Scientist: The target is a bacterial histidine phosphatase family protein.

Target sequence: MRESPIVAKTLLILRHAKSSWNHPQLSDHARPLNTRGQKAAPRMGQLIYVEDLVPDVILSSTARRALETAEIVAEASGFAGEIIQLDDLYHGWPSDYLNVLRPLPDDIHIALVVGHNPGVEALLEILTDETEPMPTAALAHLKLPINSWNQLTDETEGELLNLWRPRGLPG

Starting minibinder: VLEELKKEDDFYPGGIQEDGKFVDYVELYEKTKNMTKEELEAYIEEVEAEMEANPEDKYYYKAILSFLQYRLLRLR

Co-folded model of the target and the binder:
């Protein structure tokens, strides 16, 4: 028998939606979304649904602004699972993302990570060589040429298929 | 530096509170603005070691590290 061809994995990278700076008594970790962020997040979830990209798993920073974004996107996209909350993604760096993605079971085909800059822009660059800005609520759609998440490294040559920003969405 | 930070939702101009400590981004900018890439990398390693030694202040150190990484990217 010949070896099976590589079956691609899909990685969605989402920067949390716009947060509020109107609560000086709160820690950074506890800052909530502002009104613009609350409007943008469901639009990104609806986009995920329309593009047929509903994830098999959502991994989110524990920061309130990231978790609120993940929860709103999950609801608007029709994601039915549990959001996995990971402290390592709070102000995470690319290695933190790779470390939480690598153990994923191989029946996960679409993974969504929700995090912060500069880490999400750095992750995009490491995996695709694209130096694209990711404003709040930006969604990057990557194709990874791996058939198991444990093959994922900082040398993986992924392809950026789409980068959606809330200002660029129709309607 | 404050105008630049207004464009980044993750860094409040002037600073943030984390783990009962204040992260002063203006002070961090002033401390690091004349560092070479190599000096900034060394400072990041020093802060990482402090984070490992002080796990109760993890979010405080992660906020500092995130800002230093932001600064490092601007040296390219």
């Amino acid at each position: 028998m010949r070896e099976s061809p590589i079956v691609a994995k899909t990685l969605l990278i989402l920067r949390h939606a716009k947060s509020s700076w109107n609560h000086p008594q709160l820690s950074d970790h506890a800052r909530p979304l502002n009104t613009r962020g609350q409007k943008a997040a469901p639009r990104m979830g609806q986009l995920i649904y329309v593009e047929d990209l509903v994830p098999d798993v959502i991994l989110s920073s524990t920061a309130r602004r990231a978790l609120e974004t993940a929860e709103i996107v999950a609801e608007a996209s029709g994601f039915a699972g549990e959001i996995i909350q990971l402290d390592d993604l709070y102000h995470g760096w690319p290695s933190d993302y790779l470390n939480v993605l690598r153990p994923l079971p191989d029946d996960i085909h679409i993974a969504l990570v929700v995090g912060h800059n500069p880490g999400v822009e750095a992750l995009l660059e490491i995996l695709t060589d694209e130096t694209e800005p990711m404003p709040t609520a930006a969604l990057a759609h990557l194709k990874l040429p791996i058939n198991s998440w444990n093959q994922l490294t900082d040398e993986t040559e992924g392809e950026l298929l789409n980068l959606w920003r809330p200002r660029g969405l129709p309607g | 530096v404050l105008e630049e930070l207004k464009k980044e939702d993750d860094f409040y101009p002037g600073g943030i509170q984390e783990d009962g400590k204040f992260v002063d981004y203006v002070e961090l900018y002033e401390k690091t603005k004349n560092m070479t890439k190599e000096e900034l990398e060394a400072y990041i390693e020093e802060v990482e070691a402090e984070m490992e030694a002080n796990p109760e202040d993890k979010y405080y150190y992660k906020a500092i590290l995130s800002f230093l990484q932001y600064r490092l990217l601007r040296l390219r």

Colleague: All structures and binding outcomes here are computed estimates, and none has been measured.

Scientist: The first trial makes the change Q69I in the binder's fourth helix. What happens?

Colleague: It is predicted to weaken binding. Isoleucine keeps glutamine's contact with target W93 and adds P118, but binder L73 leaves W93, and binder Y59 and K62 each lose a hydrogen bond. Those losses may outweigh the added nonpolar contact.

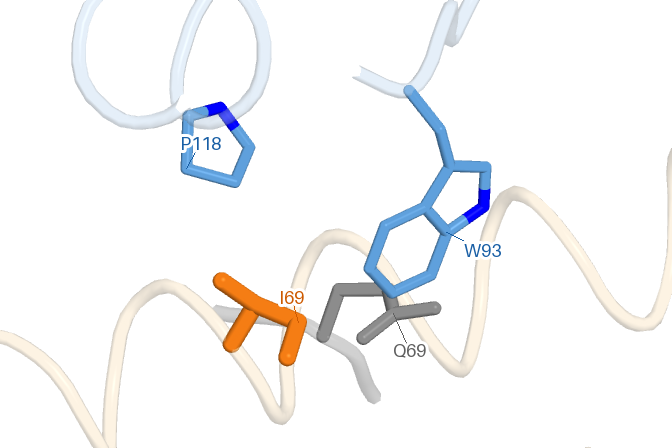
Q69I near target W93 and P118, with the old side chain gray, the new one orange and target residues blue. In every panel, a dashed line is a polar contact in that particular model; the text goes by what most predictions agree on, which may be fewer bonds.

Scientist: Back on the starting design, what about D10Q, Y59G and L73Y?

Colleague: A predicted loss. Binder D10, in a loop, forms salt bridges with target R15 and R65 and hydrogen bonds with H16 and H116, whereas neutral glutamine only grazes that pocket. Glycine gives up tyrosine's contacts with target H29, D87 and Y90. Binder Y73 gains a hydrogen bond to target E125, apparently too little to compensate.

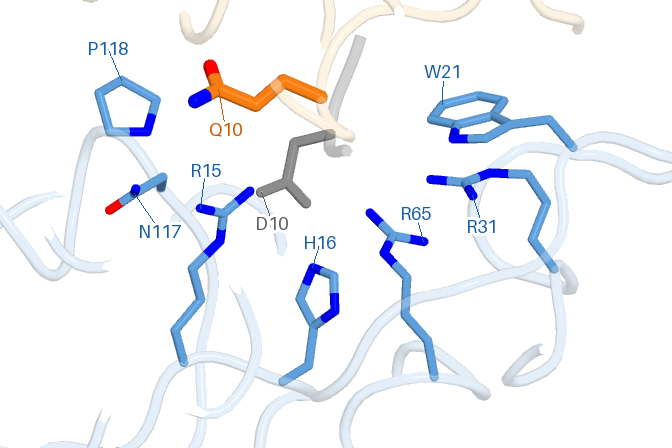
D10Q with target R15, H16, R65 and N117.

Scientist: And D10N with S66I and Y70F?

Colleague: The modelled interaction gets much weaker, and the binder cannot be placed reliably. Asparagine removes the charge facing the target's arginines, isoleucine cannot make serine's hydrogen bond to target H91, and phenylalanine drops a hydroxyl from the ring beside target P118. Their effects cannot be separated.

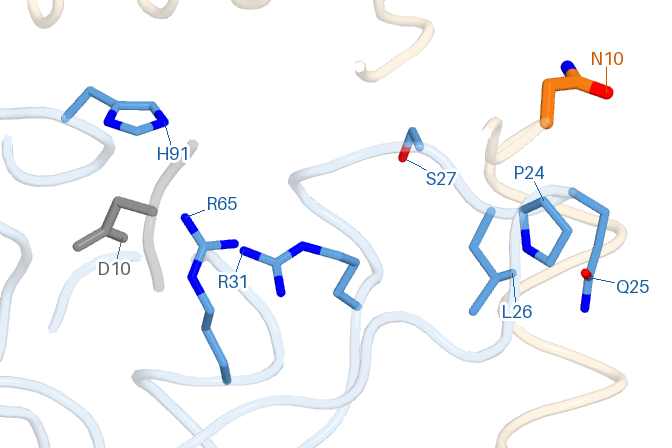
D10N overlaid on the earlier pose, with target R31, R65 and H91.

Scientist: How do Y12D in the loop and Q17E and E18Y in the first strand fare?

Colleague: They are predicted to weaken binding. Binder D12 puts a negative charge near target D28, while position 17 loses its backbone hydrogen bond to that residue. Binder Y18 only brushes the target, where glutamate has hydrogen bonds to target H29 and Y90.

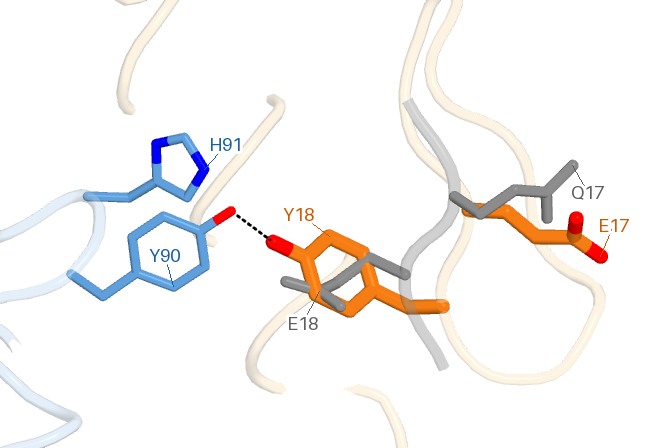
E18Y and Q17E with target Y90 and H91, the old binder overlaid on the new pose.

Scientist: What do E18H, K58N and K62I do?

Colleague: The design is less likely to bind, by the model. In the fourth helix, binder K58 gives up a salt bridge to target D87, and binder K62 its hydrogen bonds to the target backbone at D87, D88 and Y90. Binder H18 rests against target Y90 without glutamate's hydrogen bonds. Any of these polar losses could matter.

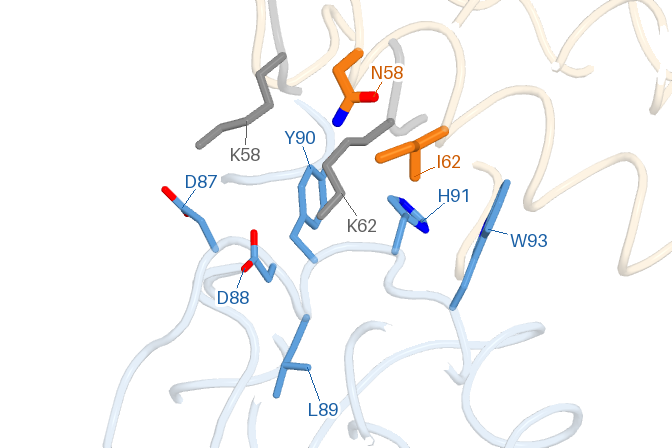
K62I and K58N with target D87, D88, Y90 and H91.

Scientist: And K62W alone?

Colleague: That gives a predicted loss. Tryptophan still lies against target Y90 and H91, but the hydrogen bonds to the backbone disappear. This suggests the site prefers lysine's ammonium group, which can serve several carbonyls, to extra bulk.

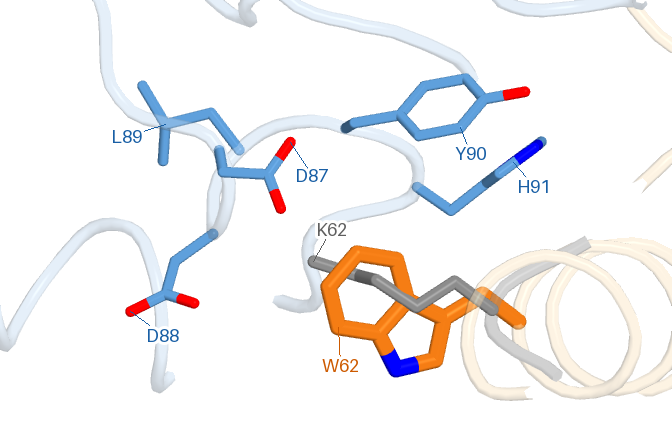
K62W with target D87, D88, Y90 and H91.

Scientist: What follows from D10Y, I16W and E18K?

Colleague: A large predicted loss, with no dependable placement of the binder. Tyrosine is probably a poor fit for the target's cationic pocket. However, the trial also enlarges the residue against target W21 and D28 and reverses the charge near target Y90, so the cause is uncertain.

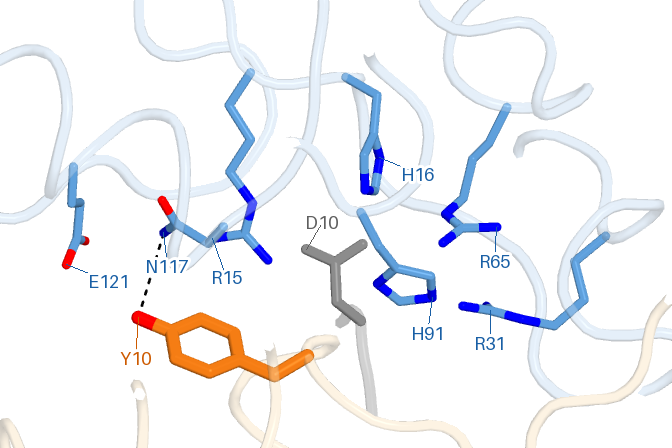
D10Y with target R15, H16, R31 and R65.

Scientist: How about D10L, E18T and Y70I?

Colleague: Predicted binding is much weaker, and the arrangement is too uncertain to read contacts from. Leucine cannot form aspartate's salt bridges, threonine has less reach than glutamate, and isoleucine removes the ring beside target P118. Each may contribute.

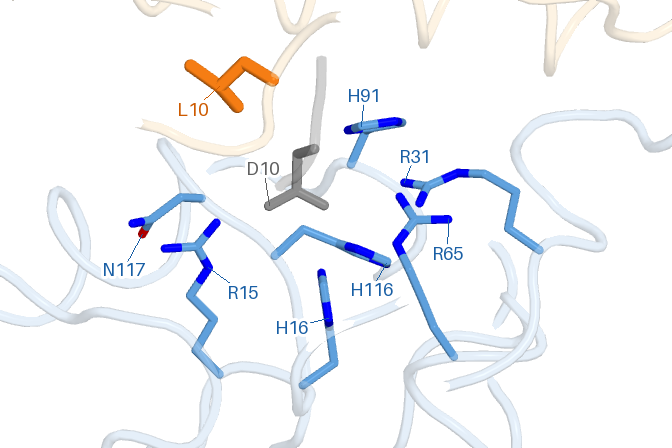
D10L overlaid on the earlier pose, with target R15, H16, R65 and H116.

Scientist: What does K58A do by itself?

Colleague: It is predicted to weaken binding sharply, leaving no trustworthy pose. Alanine cannot replace lysine's salt bridge to target D87, so that charge pair may help position the helix. Yet the earlier trial containing K58N also loses the bridge and suffers less, so this doesn't fully explain the size.

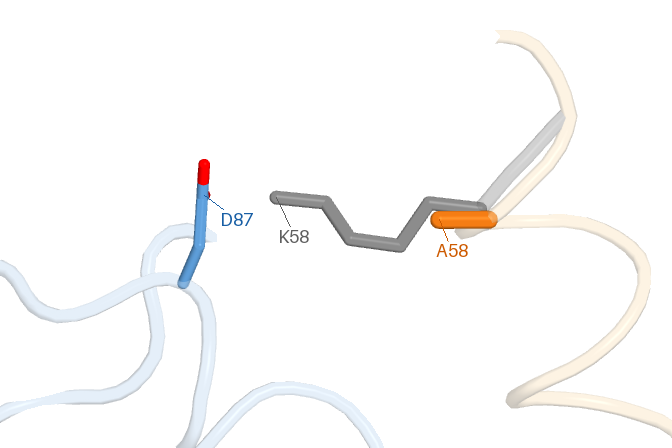
K58A overlaid on the earlier pose, with target D87.

Scientist: And Q69N?

Colleague: A large predicted gain, making this the running best. The shorter amide leaves target W93 and just reaches S95. The binder repositions, its Y25 now touching and hydrogen bonding to target W93, and its D10 meeting target H91. The benefit probably comes from that rearrangement, since asparagine itself contacts so little.

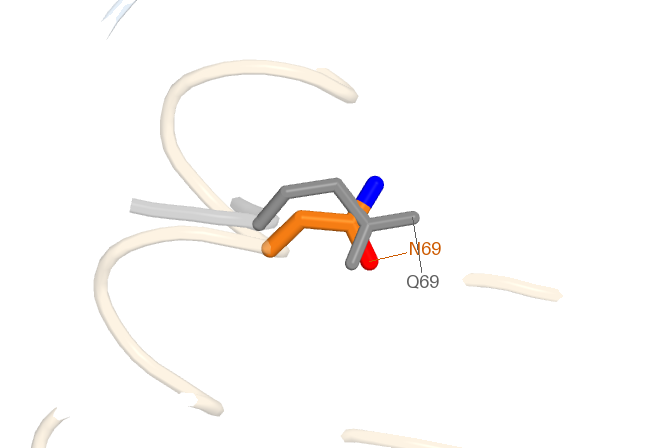
Q69N, with the old binder overlaid on the new pose and no target residue close enough to draw.

Scientist: With N69 carried forward, what about K7E, E8Q and Y59M?

Colleague: The design is far less likely to bind, by the model, and has no reliable pose. K7E reverses a charge near target K18, E8Q removes one near target R15, and methionine lacks the hydroxyl for tyrosine's hydrogen bond to target D87. No single change can be blamed.

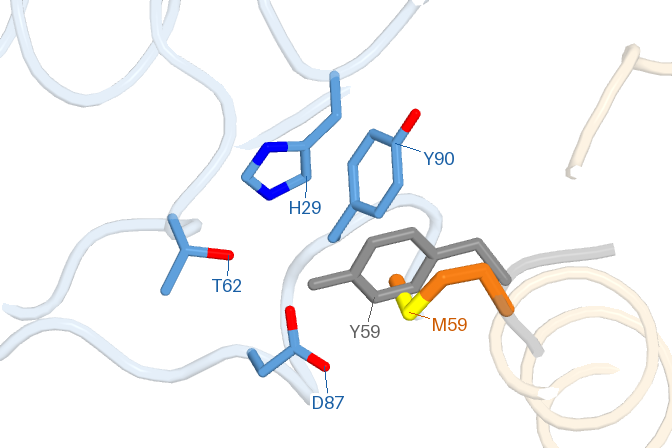
Y59M with target H29, T62, D87 and Y90.

Scientist: How does R74Y, late in the fourth helix, turn out?

Colleague: The modelled interaction gets weaker. Arginine only skims target I126, and tyrosine finds no lasting partner. The binder moves and its Y25 loses target W93 and P118, so the cost may be indirect.

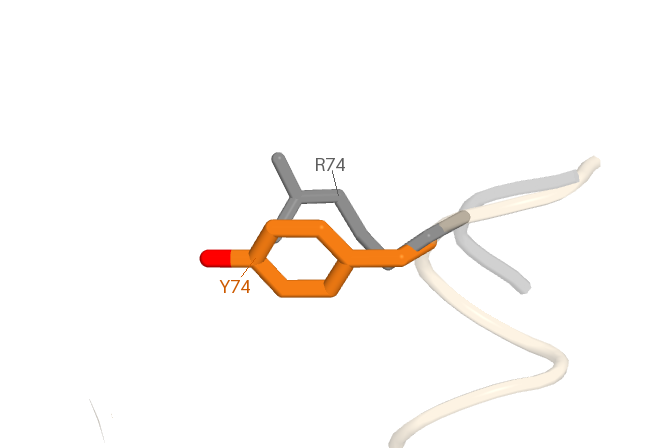
R74Y, with the old binder overlaid on the new pose and no target residue close enough to draw.

Scientist: What about D10S, G15N and Y70M?

Colleague: They bring a large predicted loss. Serine, short and neutral, loses the salt bridges to target R15 and R65, and neighbouring binder D9 loses its hydrogen bonds to target S19. Binder position 15 has no stable contact either way, while position 70 trades target W93 and P94 for P118. The loosened loop is a plausible cause, though it isn't isolated.

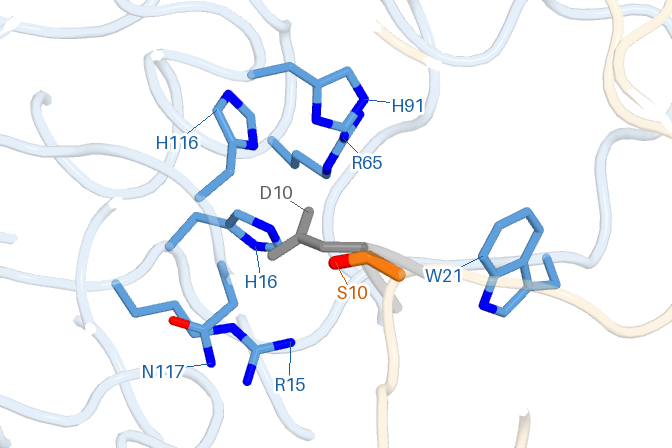
D10S with target R15, R65, H116 and N117.

Scientist: And F11I, in that loop?

Colleague: Predicted binding is about the same, so the running best stays. Phenylalanine's contact with target W21 goes, while binder S66 gains a hydrogen bond to the backbone of target W93. The ring seems dispensable here.

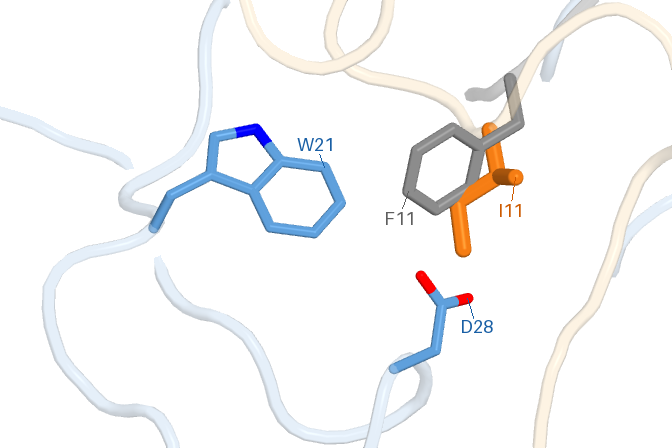
F11I with target W21 and D28.

Scientist: What comes of L40I, Y59M and N69W?

Colleague: Essentially no predicted difference, and none is kept. Binder position 40, in the third helix, doesn't engage the target. Methionine still touches target D87 and Y90, without the hydrogen bond. Tryptophan meets target W93 as the binder shifts and its Y25 lets go, so gains and losses may cancel.

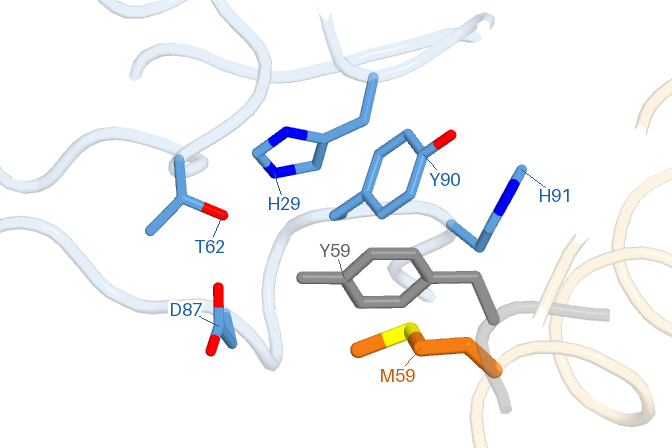
Y59M with target H29, D87, Y90 and H91.

Scientist: How about Y12F?

Colleague: The modelled interaction is about unchanged, and tyrosine stays. Neither ring holds a consistent target contact in this pose, which may be why the hydroxyl matters little.

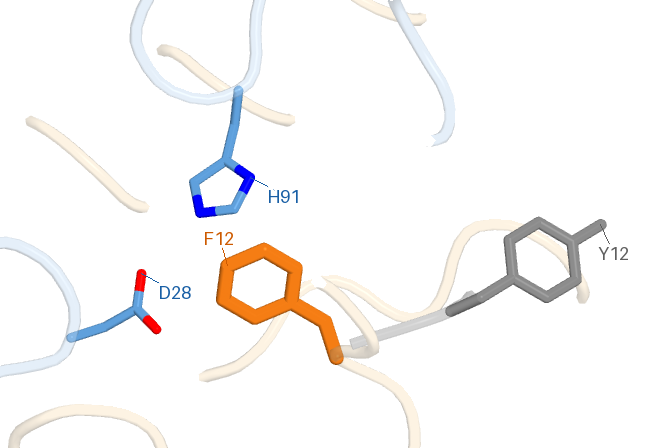
Y12F with target D28 and H91, the old binder overlaid on the new pose.

Scientist: What do Q17W, Y59L and R76L do?

Colleague: They are predicted to strengthen binding, and all join the running best. Binder L59 keeps only target Y90 among tyrosine's partners. Binder W17 loses a faint contact with target D28, and binder L76 gives up salt bridges to target D154 and E155. Meanwhile the binder resettles, bringing its Y12, P13 and I16 against target R31, W21 and D28, respectively. That packing may explain the gain.

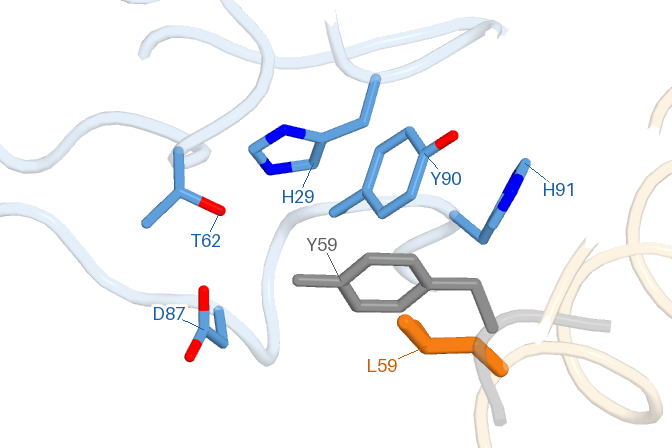
Y59L with target H29, D87, Y90 and H91.

Scientist: And L59Y, restoring the tyrosine while keeping the rest?

Colleague: A large predicted loss, so leucine stays. Tyrosine touches target D87 and hydrogen bonds to D88, but leucine's contact with target Y90 is gone. This isolates leucine's value in this background and suggests that packing against the ring matters more than the hydrogen bond.

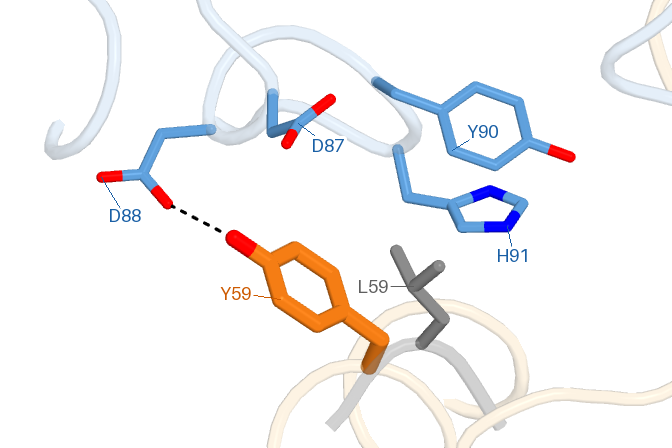
L59Y with target D87, D88, Y90 and H91.

Scientist: Which design is best overall?

Colleague: The one carrying Q17W, Y59L, Q69N and R76L. Its interface is confidently modelled, and it is predicted to bind far better than the start.

Its sequence: VLEELKKEDDFYPGGIWEDGKFVDYVELYEKTKNMTKEELEAYIEEVEAEMEANPEDKLYYKAILSFLNYRLLRLL

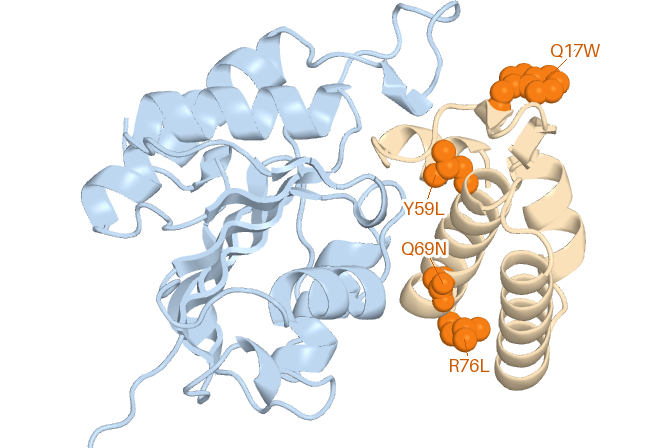
The final complex, with the target pale blue, the binder pale orange and side chains that differ from the start as orange spheres.

Scientist: What does this target want from a binder?

Colleague: The predictions favor an acidic binder loop, with E8 pairing with target R15, D9 with target K18 and S19, and D10 with target R15, R65, H16 and H116. Every trial replacing binder D10 fares worse, although each includes other changes.

On the binder's fourth helix, they favor lysines at 58 and 62, facing the target's acidic side chains and backbone carbonyls around D88. They also favor leucine at 59 against target Y90, at least in the final background, and the short amide of asparagine at 69 near target W93. In the strand, binder E18 hydrogen bonds to target Y90 and H91, and no combination replacing it helps.

The predictions argue against neutralizing or enlarging binder D10, removing either lysine, or trading these polar contacts for hydrophobic bulk. Binder positions 11 and 12 appear to tolerate isoleucine and phenylalanine, respectively, without gaining from them.